# Designing a minibinder for endoribonuclease YbeY

The target is endoribonuclease YbeY from an unclassified Armatimonadota bacterium.

Target sequence: MSSLHTVENATTVHVDLASLEDVLARVCGLVQVTQSVHILLSDDEAIQELNQRFRGIDSTTDVLTFPSGQREPFPLGDIAISVPYAERQAQARGVSAHNELIALIVHGVLHLVGYDDEEEDDKTAMQKRMNEIGELIGTPIDAFWTSVLHQDEE

Starting binder sequence: DEDEIERRFMATLRIMLRRLKYMFQNLESELEEIEEEYREGDISLEEAFEKMLEVIKEFDEENKEFFETMIEFLEEALEELEELRRRRRRRDR

The predicted pose of the binder on its target:
């Protein structure tokens, strides 16, 4: 009954954790992930600290991924998401905060399994895969969805 | 302000503890694989101990750097809390 994959809420914002854990499990199943994934829901200040400490970038962001570098039976890795950042992006995109969190979960999982979005061809492939997963889980993800880190490069 | 410091540093600490957990899980797995090779007769006892020693030496090197990072992180968090207390005392005058 306990899920292999977990979502932890380290914020004061109420979030439907059971729904997000169900989504995480379905996404991992679709990309054939058998190692556990852990998501930490944080705020802007916390994710900025993570970004600075692990990436040397002193700014907030929407999502960070931390691969374990290990194979079965060990975890695949961790994903950190800023809930307030996701809420602002959801408003800007005209979607619910819940659906934006789902897009970020999909994005994080794809990064953990080796997708990349720095090069244009890789970005297009990742966007296509995210859109496909969104259709399969019943939560449409915009075909041109991008993480905020790559939006700022324009 | 104290709440902001808490959130910033506690999130990083949670990730660091999970990374530490991964490091120890990997160590355990590598040692268990060597033990299994010995039990199956693929290597001698001496070869098993030599492999285990190499694994532990590599882990020790990785672990030292990680703990140095954790110490620096905690020292920084304490410095910020001390600075906050100093500002509060100055304003209370």
């Amino acid at each position: 009954m306990s899920s292999l994959h977990t979502v932890e809420n380290a914020t004061t914002v109420h979030v439907d954790l059971a729904s997000l854990e169900d989504v995480l499990a379905r996404v991992c199943g679709l990309v054939q992930v058998t190692q556990s994934v852990h998501i930490l829901l944080s705020d802007d200040e916390a994710i900025q600290e993570l970004n600075q400490r692990f990436r040397g970038i002193d700014s907030t962001t929407d999502v960070l991924t931390f691969p374990s570098g290990q194979r079965e039976p060990f975890p695949l890795g961790d994903i950190a998401i800023s809930v307030p950042y996701a809420e602002r992006q959801a408003q800007a995109r005209g979607v619910s905060a819940h659906n934006e969190l789902i897009a970020l979960i999909v994005h994080g999982v794809l990064h953990l399994v080796g997708y990349d979005d720095e090069e244009e061809d890789d970005k297009t492939a990742m966007q296509k895969r995210m859109n496909e997963i969104g259709e399969l889980i019943g939560t449409p993800i915009d075909a041109f969805w991008t993480s905020v880190l790559h939006q700022d490069e324009e | 302000d104290e709440d902001e410091i808490e959130r910033r540093f506690m999130a990083t600490l949670r990730i660091m503890l999970r990374r530490l957990k991964y490091m120890f899980q990997n160590l355990e797995s590598e040692l268990e694989e060597i033990e299994e090779e010995y039990r199956e007769g693929d290597i001698s006892l001496e070869e098993a101990f030599e492999k285990m020693l190499e694994v532990i030496k590599e882990f020790d090197e990785e672990n030292k750097e990680f703990f140095e990072t954790m110490i620096e992180f905690l020292e920084e968090a304490l410095e910020e809390l001390e600075e906050l207390r100093r500002r509060r005392r100055r304003r209370d005058r």

All structures and binding outcomes here are computational predictions, and none has been measured.

## Along the binder's helices

The first design makes the substitution Y22D in the binder's first helix. Its parent sequence, meaning the best design so far, is the starting binder, which has no reliable docked position, so Tyr22 has no assignable partner. True or false: the Y22D variant binds less tightly than its parent?

Prediction: True, it binds less tightly. Its placement is also uncertain, so contacts cannot explain the drop.

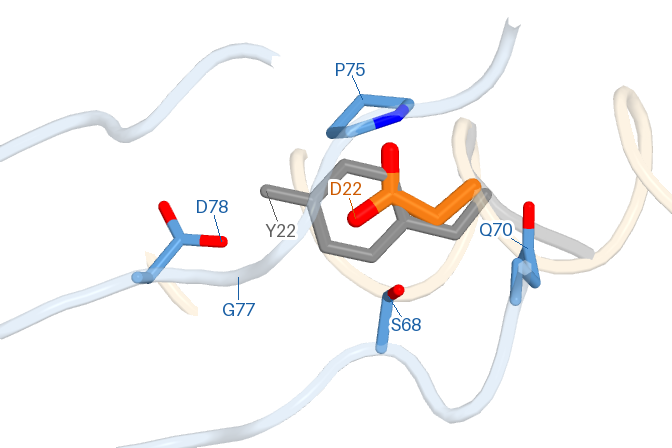
Y22D with target Ser68, Gln70, Pro75 and Asp78, showing the old side chain in gray, the new one in orange and target residues in blue. Throughout, dashed lines are the polar contacts of just the one model drawn; some don't hold up in repeat predictions, and the text doesn't count them.

R14Y+F73D changes a residue in each of the first two helices, neither with a known partner. Is this variant affinity-enhancing, affinity-reducing or neutral?

Prediction: Roughly neutral. The binder still finds no settled position, so this says little about either site. The parent sequence stays.

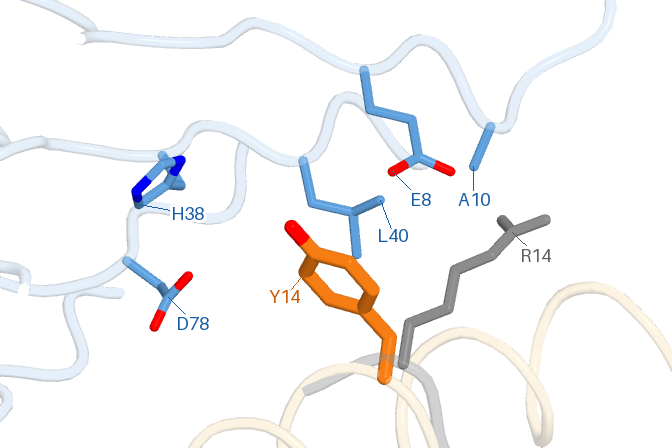
R14Y with target Glu8, Ala10, His38, Leu40 and Asp78.

R7Y+R18N removes two positive charges from the first helix, again at sites without established contacts. Could it strengthen binding?

Prediction: No, it likely weakens binding. Losing arginines may be unhelpful against an acidic target, but no dependable pose supports that idea.

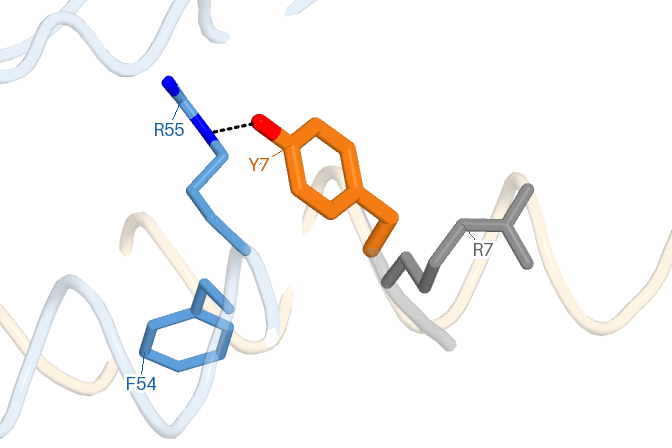
R7Y with target Phe54 and Arg55, the old binder overlaid on the new pose.

R7H changes only the binder's Arg7, still unplaced in the parent. Does this variant outperform the parent sequence?

Prediction: No, they perform alike. His7 lies against target Asp43 and forms a hydrogen bond with it, but this brings no clear gain and the substitution is dropped.

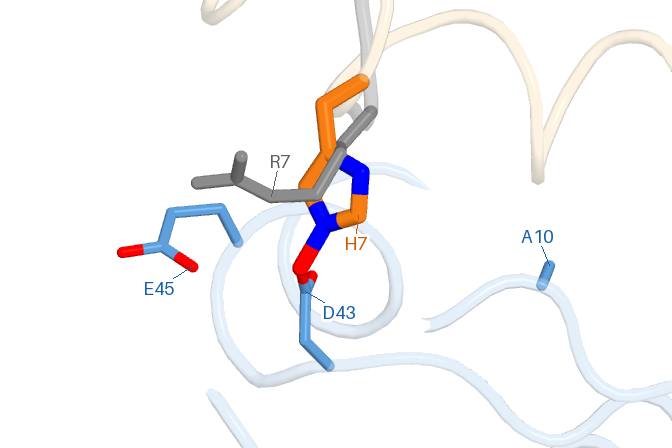
R7H with target Ala10, Asp43 and Glu45.

I15T+Y22L+Q25I alters three first-helix residues whose partners are undetermined. In which direction does affinity shift?

Prediction: Downward. The model cannot place this variant with confidence, and the loss cannot be pinned on any one substitution.

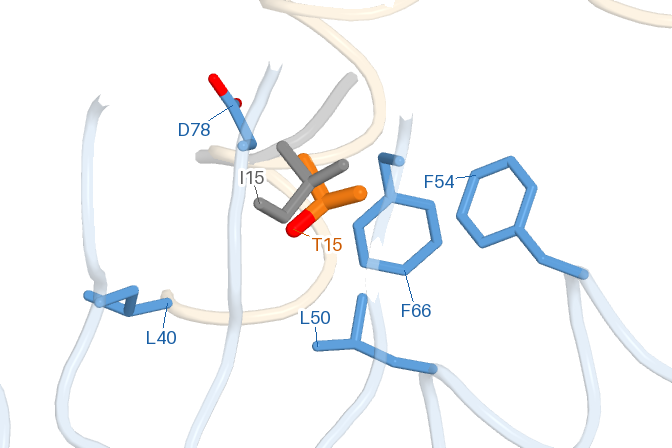
I15T with target Leu40, Leu50, Phe54, Phe66 and Asp78.

N26D gives a negative charge to the binder's Asn26, which has no defined contact yet. True or false: this variant binds less tightly than the parent sequence?

Prediction: False, binding is roughly equal. Asp26 rests against target Gln70 without evident benefit, so the starting binder remains the parent.

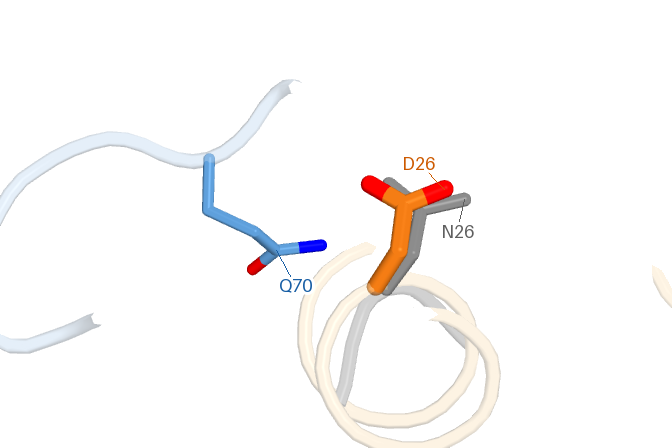
N26D with target Gln70, the old binder overlaid on the new pose.

## The target's helix and neighboring loops

T12A+E76D shortens one side chain in each of the first two helices, neither with a known contact. Does the pair enhance affinity, reduce it or leave it unchanged?

Prediction: It enhances affinity, and this design becomes the parent sequence. Ala12 sits against target Leu50, while Asp76 forms a salt bridge with target Arg53. A nonpolar contact and a charge pair may together anchor both binder helices on one target helix, though their contributions cannot be separated.

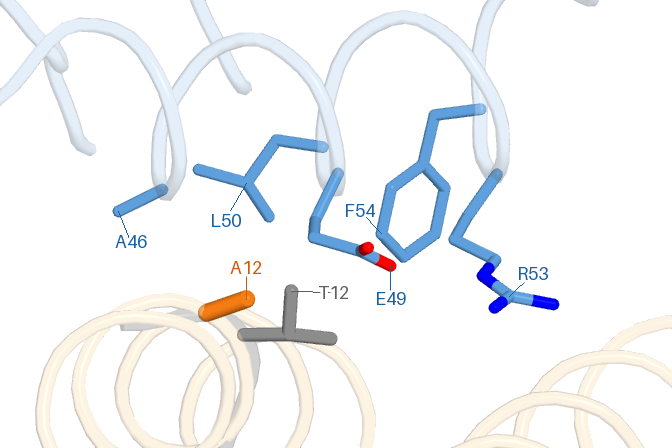
T12A with target Ala46, Glu49, Leu50, Arg53 and Phe54.

Next comes R7G+N26R. In the new parent, binder Arg7 leans on target Thr12, and binder Asn26 touches and hydrogen-bonds to target Gln70. Could these substitutions boost binding?

Prediction: No, they likely reduce it. Gly7 only grazes target Ala46, Arg26 touches Gln70 without the hydrogen bond, and binder Arg14 loses its packing against target Glu8. The helix probably loosens its hold at both ends, and glycine may also destabilize it.

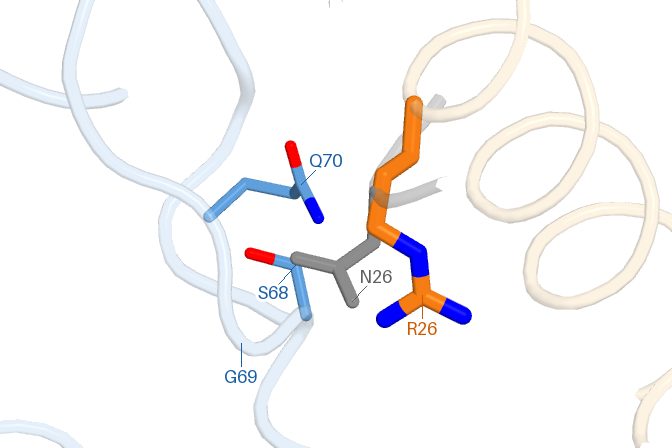
N26R with target Ser68, Gly69 and Gln70.

M16F replaces a binder methionine that lies against target Arg53 and Phe54. Does this variant bind better than the parent sequence?

Prediction: Yes, it outperforms the parent and takes its place. Phe16 keeps both partners, and binder Arg19 now also reaches Phe54. A flat, rigid ring plausibly fits against an arginine and another ring better than flexible methionine does.

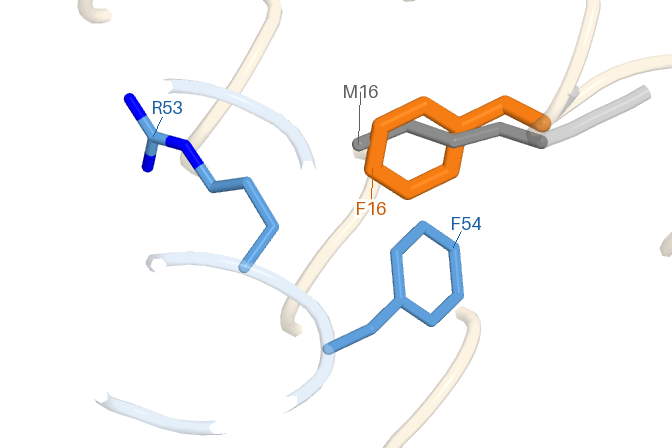
M16F with target Arg53 and Phe54.

F73I changes a second-helix phenylalanine that also rests on target Arg53. Which way does affinity move?

Prediction: Sharply downward. Ile73 still touches Arg53, but contacts disappear elsewhere. Binder Ala12 leaves target Leu50, binder Arg19 loses its hydrogen bond to the backbone of target Phe66, and the binder's own Phe66 leaves target Phe54.

The ring therefore seems to support the seating of both helices in a way branched isoleucine cannot. The earlier design containing F73D may have shown no penalty because its parent had no settled interface to lose.

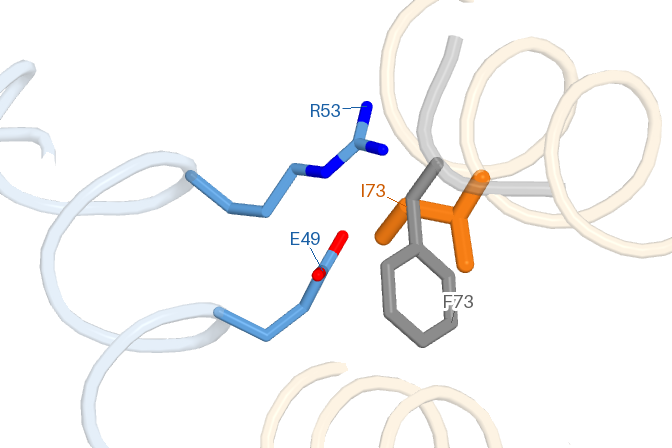
F73I with target Glu49 and Arg53.

## The target's aromatic patch and nearby charges

In the parent sequence, binder Arg19 lies across target Phe54 and Phe66 and hydrogen-bonds to the backbone of Phe66 and Pro67. Binder Glu33 forms a salt bridge with target Arg71. True or false: R19I+E33L, which replaces both, weakens binding?

Prediction: False, binding is about the same. Ile19 keeps the contacts with both rings but loses the hydrogen bonds, and Leu33 has no lasting partner. Either those polar interactions add little or hydrophobic packing compensates for them. The parent is retained.

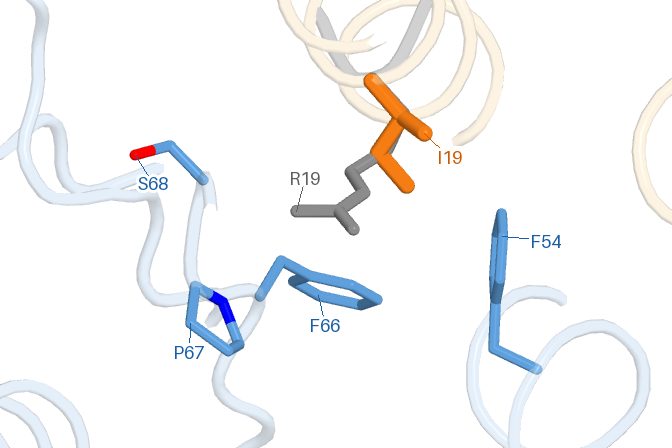
R19I with target Phe54, Phe66, Pro67 and Ser68.

R8N+R14K changes two binder arginines. Arg8 contacts target Glu45 and Glu49, forming a salt bridge with the latter, while Arg14 pairs with target Glu8. Should this variant be classed as enhancing, reducing or neutral?

Prediction: Affinity-enhancing, and both substitutions carry forward. Asn8 nestles against target Glu45 and Ala46, and Lys14 keeps the salt bridge to Glu8 while adding packing. Binder Arg7 gains contact with target Thr11 and Thr12, and binder Ala12 with Glu49. Binder Phe9 leaves Glu49, as does the similarly charged binder Glu80.

The helix may settle into a better position that outweighs the lost salt bridge, but neither substitution is tested alone.

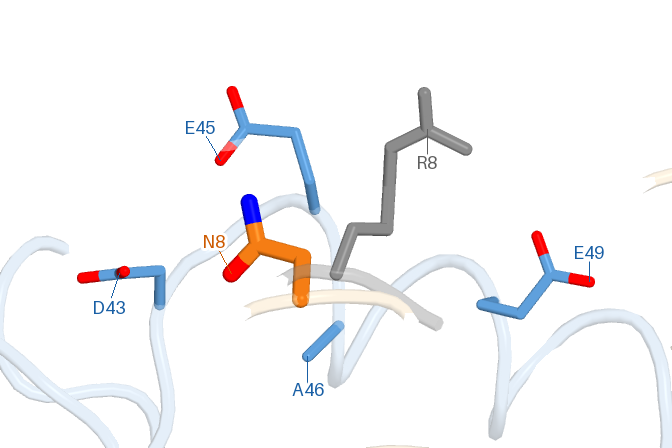
R8N with target Asp43, Glu45, Ala46 and Glu49.

## Around the target's Leu50

A12E+F16R introduces two charges. Binder Ala12 currently touches target Glu49 and Leu50, and binder Phe16 touches target Arg53 and Phe54. Could the pair improve binding?

Prediction: No, it likely weakens binding severely, and the binder no longer docks reliably. Glu12 would sit near Glu49 and Arg16 near Arg53, so each could face repulsion while placing a charge against a hydrophobic surface. Either or both may be responsible.

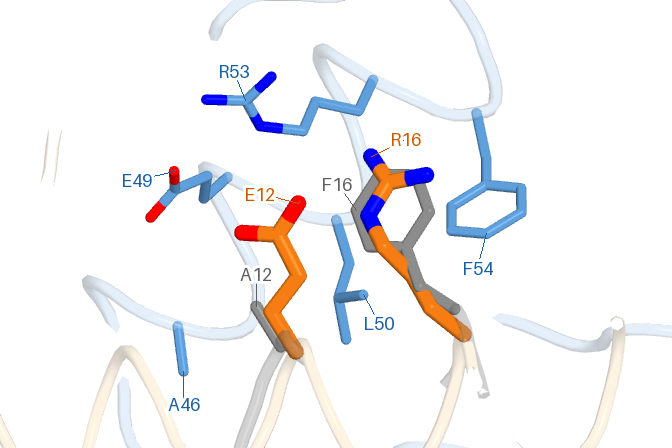
A12E+F16R with target Ala46, Glu49, Leu50, Arg53 and Phe54.

A12V+R19Q+M23K revisits binder Ala12, against target Glu49 and Leu50, and binder Arg19, with its two aromatic partners and backbone hydrogen bonds. Met23 makes no consistent target contact. Does this variant outperform the parent sequence?

Prediction: Yes, and it becomes the new parent. Val12 reaches target Ala46 as well as Glu49 and Leu50. Gln19 keeps only the hydrogen bond to the backbone of target Phe66, and Lys23 has no steady partner. Binder Ile15 gains target Phe54 and binder Tyr22 gains target Gln70, while Asn8 and Lys14 lose their packing on target Glu45 and Glu8, respectively.

Valine may fill the space beside Leu50 more completely, though the gain belongs to the three substitutions together.

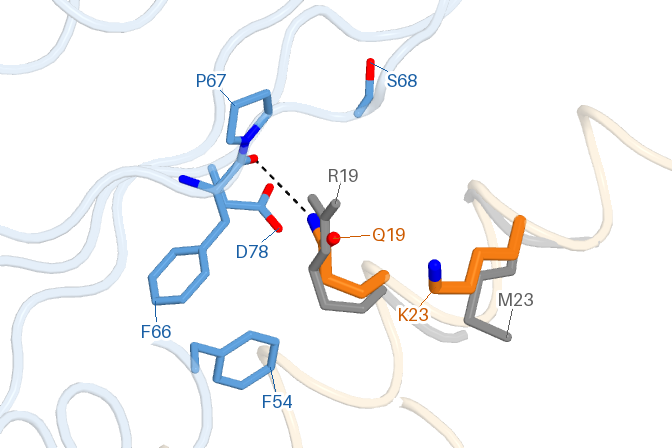
R19Q+M23K with target Phe54, Phe66, Pro67, Ser68 and Asp78.

E4V+V12A+E72D changes binder Glu4, which sits near the like charges of target Asp43 and Glu45, and binder Val12, which covers Ala46, Glu49 and Leu50. Binder Glu72 just brushes target Arg53. In which direction does affinity shift?

Prediction: Downward, so the parent stays. Val4 has no stable contact, Asp72 still only brushes Arg53, and Ala12 touches Leu50 alone. Removing the nearby negative charge and restoring the packing of Asn8 on Glu45 and Lys14 on Glu8 evidently do not compensate. This fits a preference for valine at position 12, without isolating it.

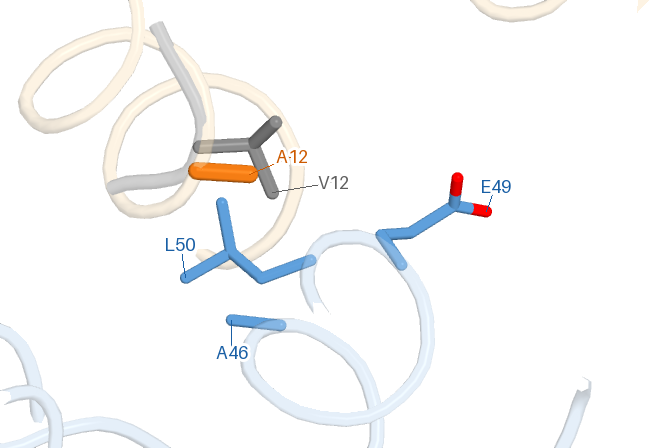
V12A with target Ala46, Glu49 and Leu50.

## What this target wants from a binder

The best design overall carries R8N+T12V+R14K+M16F+R19Q+M23K+E76D relative to the start. It is predicted to bind far better than the starting binder, with a confidently modelled interface.

Final binder sequence: DEDEIERNFMAVLKIFLRQLKYKFQNLESELEEIEEEYREGDISLEEAFEKMLEVIKEFDEENKEFFETMIEFLEDALEELEELRRRRRRRDR

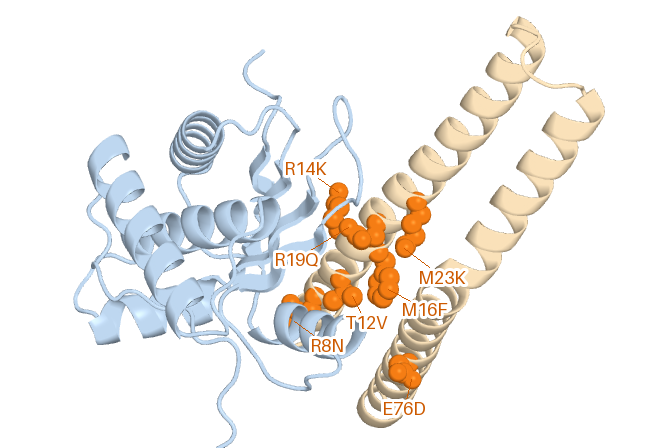
The final complex, with the target in pale blue, the binder in pale orange and side chains that differ from the start as orange spheres.

The predictions favor a hydrophobic center. Binder position 12 suits a compact nonpolar side chain, probably valine, beside target Leu50, while Ile15 covers target Leu40, Leu50, Phe54 and Phe66. Aromatic rings at binder positions 16 and 73, both against target Arg53, have the clearest support because each is tested alone. The binder's Phe66 adds contact with target Phe54.

Around that center, the models favor complementary charges: binder Arg7 with target Asp43, Lys14 with Glu8, Arg18 with Asp78, and Asp76 with Arg53. Binder Tyr22 hydrogen-bonds to target Asp78, and binder Gln25 and Asn26 to target Gln70. These contacts are not individually shown to be essential, and positions 8 and 19 appear to manage well with neutral amides.

The predictions argue most strongly against charging positions 12 and 16 together or exchanging the ring at 73 for isoleucine. They also disfavor combining glycine at 7 with arginine at 26, which costs contacts at both ends of the first helix.